# Nanobody substitutions at a helix and strand site of TDE_2303

The site on UPF0102 protein TDE_2303 from Treponema denticola poses a mixed chemical problem. An acidic helix and loop lie beside a strand bearing aliphatic side chains, with lysines nearby, so a binder must cover nonpolar surface while compensating the polar groups it takes out of water. All structures and binding effects described here were computed, and none was measured.

Target sequence: MDSLGSKGESRIAEWLTDKDYLILEKNWRTRTGEIDIIALDKTEQTSSGGILVFIEVKTLLKTELSDLDLIINKKKQERIIKTAKHFLANNRKYNKMYIRFDVIVLRSNPFLEQPLEILHLKDAFGDCYD

Starting nanobody: QVQLVESGGGLVQAGGSLRLSCAASGRTSSVRAMAWFRRAPGKEREFVAAINWRSGATYYTDSVKGRFTISRDHAKNTVSLQMNSLRPEDTAVYYCAAGYYASETGDAYTSWGQGTRVTVSA

Computed backbone of the complex, before any changes:
């Protein structure tokens, strides 16, 4: 039986496929943390053939979202970034790719047969110098 | 459930061509991706090509780019792999796979065919 979060991640992987992303990993774990979805966005032309995207999925079923609902706290951002660096170390073929960190918010119940309501926050955080 | 049946395998000389076909049946409405994987003798299964079932976007492993073409036919519920300029190292059992998202990782695919053997002689 899938949890709400696990089902949401699966539905987002389906939705990303509809957007021509290639899914590389789901729930990729290391000692430093977990990345919900790792995908290749081939819809943008880059010298390396796409963008490697590290995705945090949030399932938020409330009727209104605030700015705070969309924010990934700094500590979690740091864990995701560290975990992404481990992925790159283990998958050297992506070493020269542009990388991006996204948040995807699922606004609808993933167990129901209805259109998904999704907010895709591209480049929502990164390895900041400030 | 989705059932997959491959066909088109055989023996071919290096430099030749072969077309594999995979027919899908059953509960296909939620399928978003179909793919070909292959297993050479003594080796692990590897990704060959995938196609987004709805958009037609294609993905290839580097060793087959320019030689293999994956395509789909919605009317026949089939995916095909046109294999040109075949080499002895392409010798393998080729498996069709279907899933709810597109991936190079076999674990993403929920349905698999039984495989069709391709042998490329020198």
């Amino acid at each position: 039986m899938d949890s709400l979060g696990s089902k949401g991640e699966s539905r987002i992987a389906e939705w990303l496929t509809d957007k021509d992303y290639l899914i590389l990993e789901k729930n990729w774990r290391t000692r430093t943390g977990e990345i919900d979805i790792i995908a290749l966005d081939k819809t943008e032309q880059t010298s390396s053939g796409g963008i490697l995207v590290f995705i945090e999925v949030k399932t938020l079923l409330k009727t209104e979202l605030s700015d705070l609902d969309l924010i990934i706290n700094k500590k979690k951002q740091e864990r995701i970034i560290k975990t992404a660096k481990h992925f790159l170390a283990n998958n050297r073929k992506y070493n020269k790719m542009y990388i991006r960190f996204d948040v995807i918010v699922l606004r609808s119940n993933p167990f129901l047969e209805q259109p998904l309501e999704i907010l895709h926050l591209k480049d929502a955080f990164g390895d900041c110098y400030d | 459930q989705v059932q997959l049946v491959e066909s088109g395998g055989g023996l071919v000389q290096a430099g030749g061509s072969l077309r594999l076909s995979c027919a899908a049946s059953g509960r296909t409405s939620s399928v978003r991706a179909m793919a070909w994987f292959r297993r050479a003798p003594g080796k692990e299964r590897e990704f060959v090509a995938a196609i987004n079932w709805r958009s037609g976007a294609t993905y290839y492993t580097d060793s087959v780019k320019g030689r293999f073409t994956i395509s789909r036919d919605h009317a026949k519920n089939t995916v095909s792999l046109q294999m040109n300029s075949l080499r002895p190292e392409d010798t393998a059992v080729y498996y069709c796979a279907a899933g709810y998202y597109a991936s190079e990782t076999g674990d993403a695919y929920t349905s698999w065919g039984q495989g069709t053997r391709v042998t490329v002689s020198a």

Numbering is sequential along each chain and follows no antibody scheme. Target residues are labelled as such, and all others belong to the nanobody. The starting sequence served as the first working design.

## 1. A102D/Y109S

A102D/Y109S appeared detrimental to predicted binding. The backbone of A102, in CDR3, had hydrogen-bonded to target T17 and I23, whereas Y109 had no persistent contact. The variant could not be placed reliably. A carboxylate may fit poorly so close to the target, but the two substitutions were not separated.

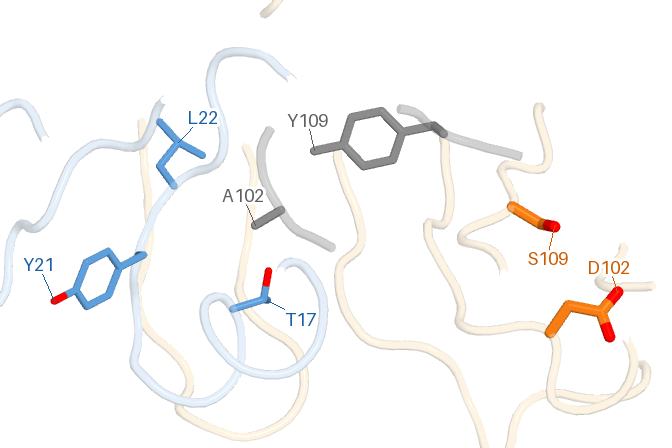
A102D/Y109S overlaid on the earlier pose near target T17, Y21 and L22, with old side chains gray, new ones orange and target residues blue. Here and below, any dashes link polar atoms that lie close in one sampled model; the text follows the consensus of the predictions, so the two can differ.

## 2. R32Y/A102N

With R32Y/A102N in place, modelled binding was weaker than for the working design. R32, in CDR1, had formed salt bridges with target E14 and D18, which neutral tyrosine cannot reproduce. No dependable pose emerged, and either the lost charge or the added bulk at position 102 could have been responsible.

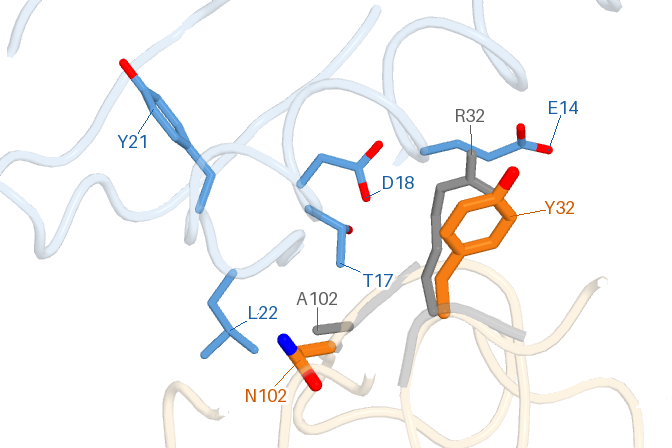
R32Y/A102N overlaid on the earlier pose, with target E14, T17, D18, Y21 and L22.

## 3. A102D/S103L

A102D/S103L was predicted to weaken binding. Both original CDR3 residues had hydrogen-bonded to the backbone of target I23. The new pose was uncertain, but two larger side chains may have obstructed this close approach to the strand.

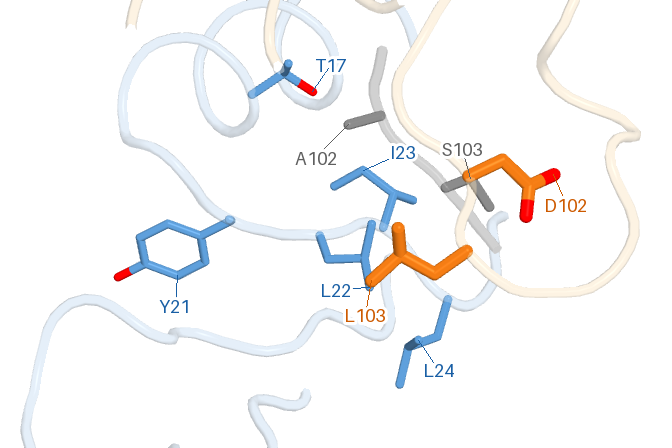
A102D/S103L overlaid on the earlier pose beside target T17 and Y21 through L24.

## 4. S103A

S103A alone appeared harmful to computed binding. Alanine lacks the hydroxyl with which serine had bonded to the backbone of target I23. That loss was a plausible cause, although the variant gave no trustworthy pose in which to check it.

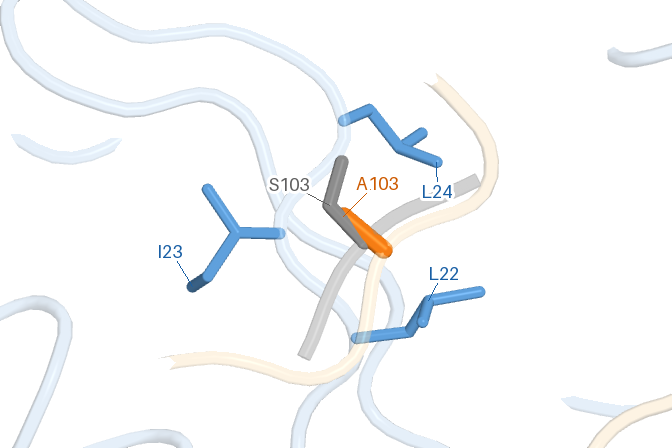
S103A overlaid on the earlier pose, with target L22, I23 and L24.

## 5. R32F/E104R

With R32F/E104R, predicted binding was weaker than for the working design. Phenylalanine removed the charge that had paired with target E14 and D18. In CDR3, arginine replaced a glutamate that had rested against target L22 and paired with target K93. The binding geometry was unresolved, and this variant alone could not apportion the loss.

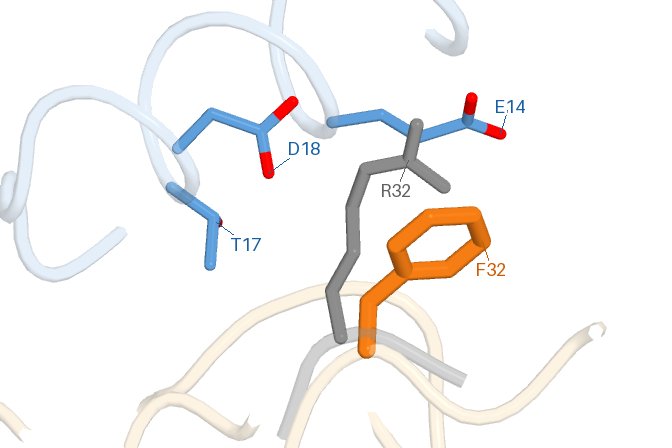
R32F overlaid on the earlier pose near target E14, T17 and D18.

## 6. E104R

E104R alone greatly strengthened predicted binding and was carried forward. In a shifted pose, R104 formed a salt bridge with target E25, lay against target L24, and hydrogen-bonded to target Y94 and, backbone to backbone, target I23. Nanobody D62 took over the pairing with target K93.

Removing a negative charge near target E25 may have let CDR3 settle along the strand. The result also implicated R32F as the liability in variant 5.

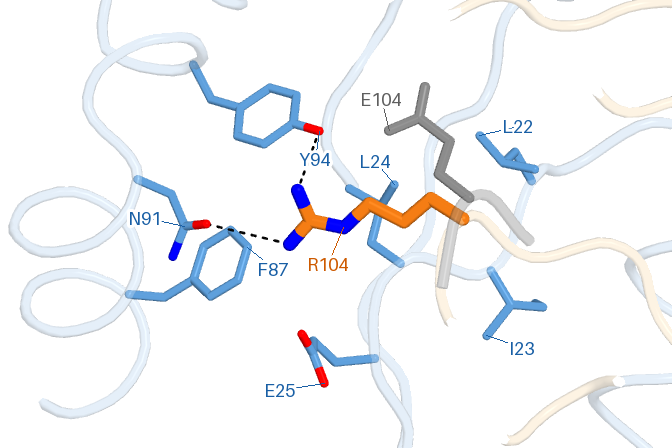
E104R among target L22, I23, L24, E25 and Y94.

## 7. Y59A/Y101R

Y59A/Y101R appeared strongly detrimental to modelled binding. Y59, in CDR2, had covered target L22 and K42 and bonded to the backbone of target D20. Y101, in CDR3, had lain against target A13, I23 and K26. No reliable pose remained, possibly because neither a methyl group nor a flexible cation could replace these broad aromatic surfaces.

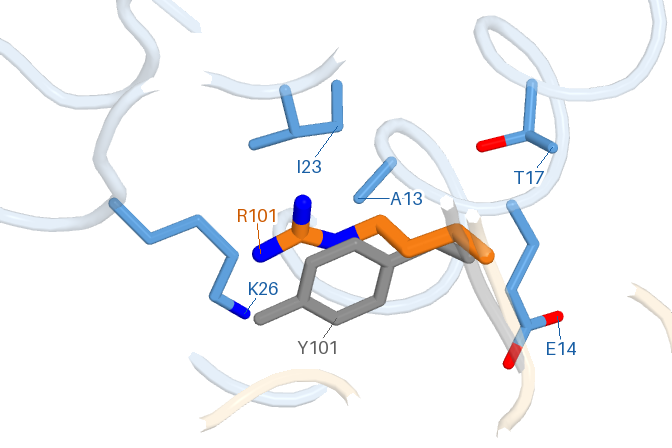
Y101R overlaid on the earlier pose, with target A13, E14, I23 and K26.

## 8. N52S/Y59F

With N52S/Y59F in place, computed binding was far weaker than for the working design. N52, in CDR2, had hydrogen-bonded to target D20 and the backbone of target T17. Serine may be too short to reach both, and phenylalanine lacks the hydroxyl of Y59. The pose was uncertain, and neither effect was isolated.

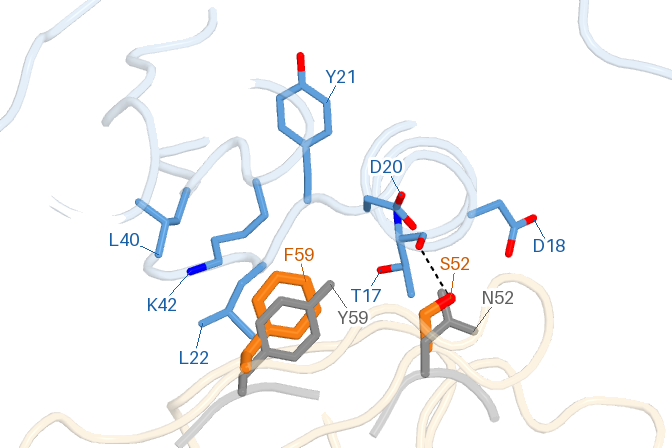
N52S/Y59F near target T17, D20, L22 and K42.

## 9. S103A

S103A, now in the presence of R104, again weakened predicted binding. Alanine still touched target I23 but lost the hydrogen bond to its backbone, and R32 no longer packed against target D18. The serine hydroxyl therefore seemed useful in this background.

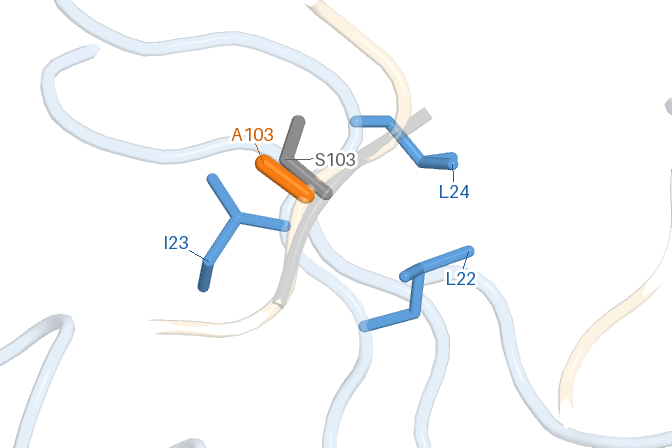
S103A beside target L22, I23 and L24.

## 10. S55R

S55R appeared highly unfavorable for predicted binding. S55, in CDR2, had hydrogen-bonded to target D20. Although arginine could in principle pair with that carboxylate, no credible pose was obtained, suggesting that fit mattered more here than complementary charge.

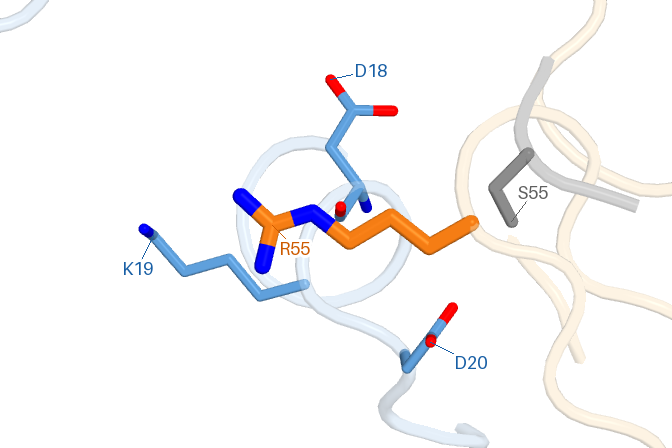
S55R with target D18, K19 and D20.

## 11. Y59W/S103A

With Y59W/S103A, modelled binding was stronger than for the working design, and both substitutions were kept. W59 gave up the tyrosine's hydrogen bond but spread across target D20, Y21, L22 and K42. A103 stayed against target I23, while the salt bridge from D62 to target K93 disappeared. Because S103A alone had been unfavorable in the same background, the gain probably came from the larger indole ring.

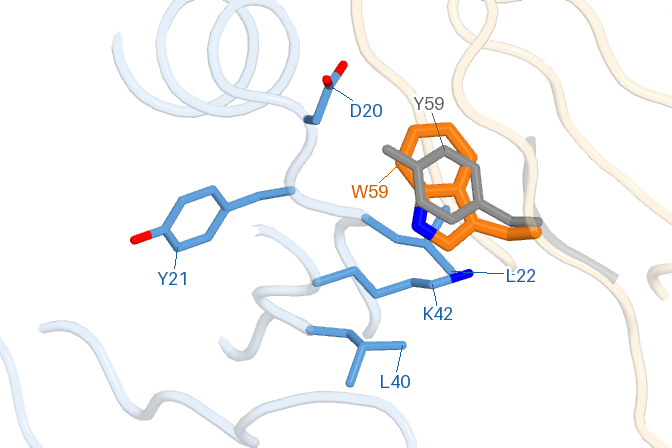
Y59W among target D20, Y21, L22, L40 and K42.

## 12. R32H/R104E

R32H/R104E was predicted to weaken binding. The nanobody adopted a different pose, in which H32 had no stable contact and E104 paired with target K122. The arginines' salt bridges to target E14, D18 and E25 were gone, consistent with a poorer match to the acidic surface, though neither substitution could be singled out.

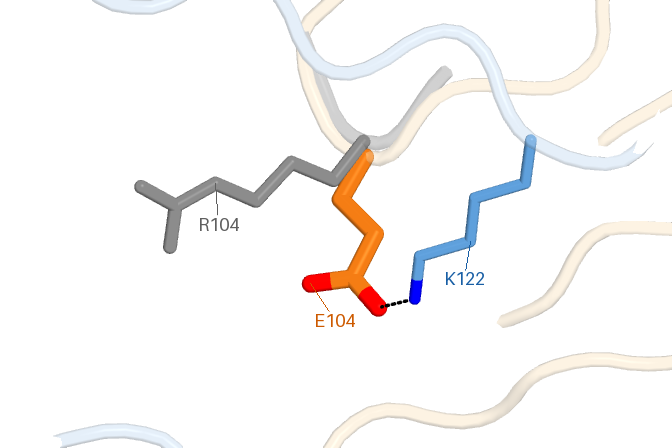
R104E near target K122, with the previous nanobody overlaid on the new pose.

## 13. S55V

S55V appeared severely detrimental to computed binding. Valine touched target D18 and D20 but offered no hydroxyl. The pose shifted, N52 lost its hydrogen bond to target D20, W59 lost its packing there, and R104 lost its bond to target Y94. Together with S55R, this suggested that a small hydrogen-bond donor helped position the wider interface.

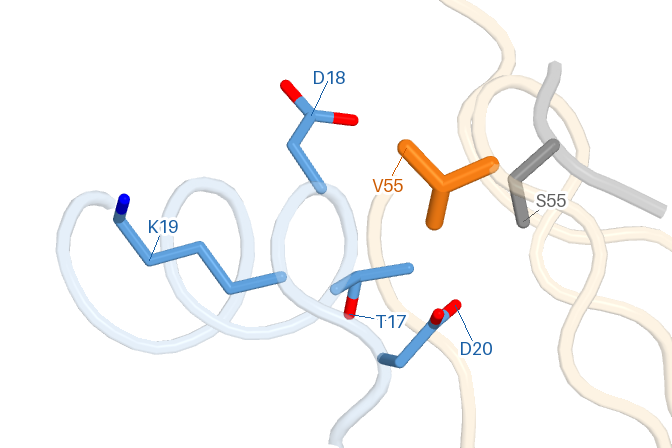
S55V beside target T17, D18, K19 and D20.

## 14. S55Y/R104W

With S55Y/R104W in place, predicted binding was much weaker than for the working design. Bulky rings replaced the serine bonded to target D20 and the arginine paired with target E25, and the complex could not be modelled with confidence. Earlier results made position 55 a likely contributor, but tryptophan may also have crowded the strand.

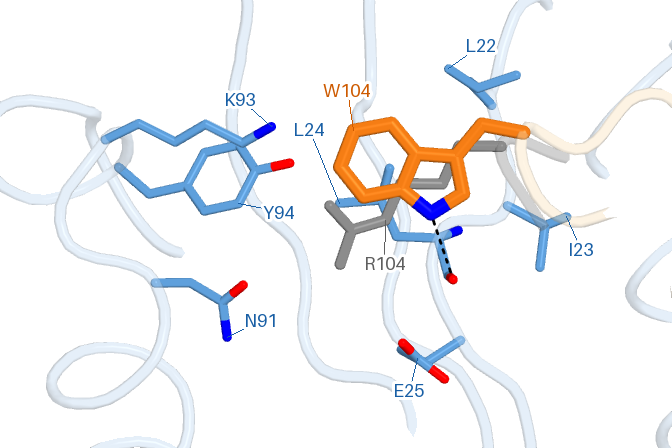
R104W with target L22, L24, E25, K93 and Y94.

## 15. A102N

A102N sharply weakened modelled binding. Asparagine retained the backbone hydrogen bonds to target T17 and I23 and came to rest against target T17, which R32 ceased to touch. Crowding was a possible cause, but these modest contact changes did not explain the size of the loss.

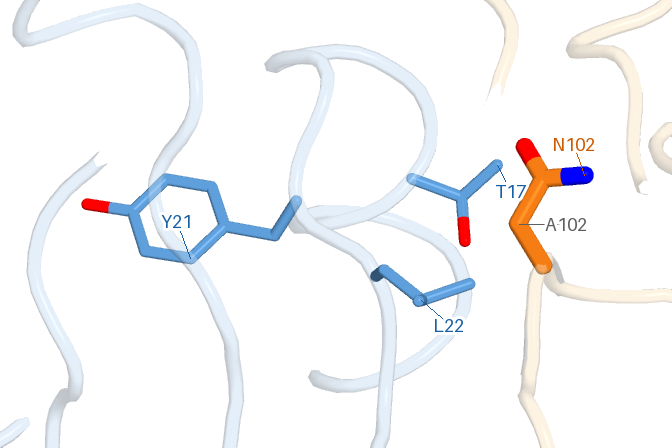
A102N near target T17, Y21 and L22.

## 16. Y100G/R104V

Y100G/R104V appeared beneficial to predicted binding and was retained. In CDR3, Y100 had leaned on target E14, which glycine only grazed. V104 kept the backbone bond to target I23 and covered target L22 and L24. It gave up the arginine's bonds to target E25 and Y94 but also removed a positive charge close to target K93. Elsewhere, W59 lost contact with target Y21.

Nonpolar packing, reduced repulsion or a more adaptable loop could each have helped, and the two substitutions were not tested separately.

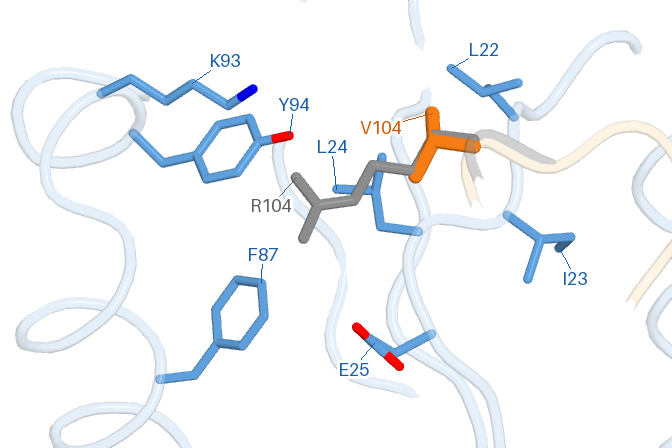
R104V among target L22, I23, L24, E25, K93 and Y94.

## Final design and site preferences

Variant 16 was the best overall. It carried Y59W/Y100G/S103A/E104V relative to the start, with far stronger predicted binding and a confidently modelled interface.

Final nanobody: QVQLVESGGGLVQAGGSLRLSCAASGRTSSVRAMAWFRRAPGKEREFVAAINWRSGATWYTDSVKGRFTISRDHAKNTVSLQMNSLRPEDTAVYYCAAGGYAAVTGDAYTSWGQGTRVTVSA

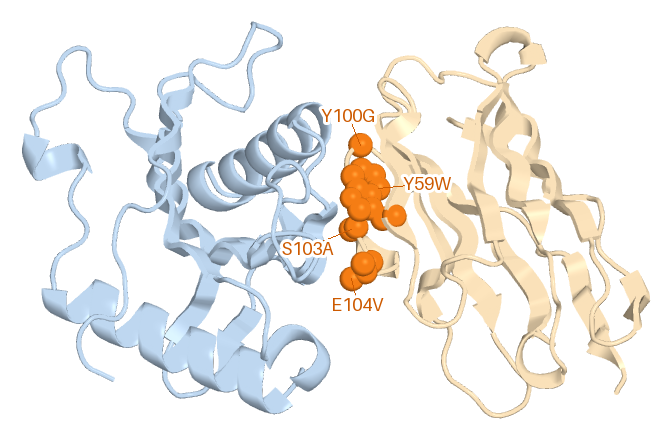
The final complex, with the target pale blue, the nanobody pale orange and side chains that differ from the start as orange spheres.

At the acidic helix and loop, the predictions favor R32 and R54 for salt bridges to target D18, with R32 also reaching target E14. They favor the short hydrogen-bond donors N52 and S55 at target D20. Aromatic residues supply broad packing, W59 over target D20, L22 and K42, and Y101 over target A13, E14, I23 and K26.

Along the strand, the predictions favor a compact CDR3, with A102 and V104 bonding through their backbones to target I23 and valine covering the flanking leucines. Arginine also suited position 104, and glycine at 100 was accepted alongside valine. At 103, serine was preferred in direct comparisons, although the final design carried alanine.

The predictions argue against larger or nonpolar residues at 55, enlargement at 102, glutamate at 104 and loss of the positive charge at 32.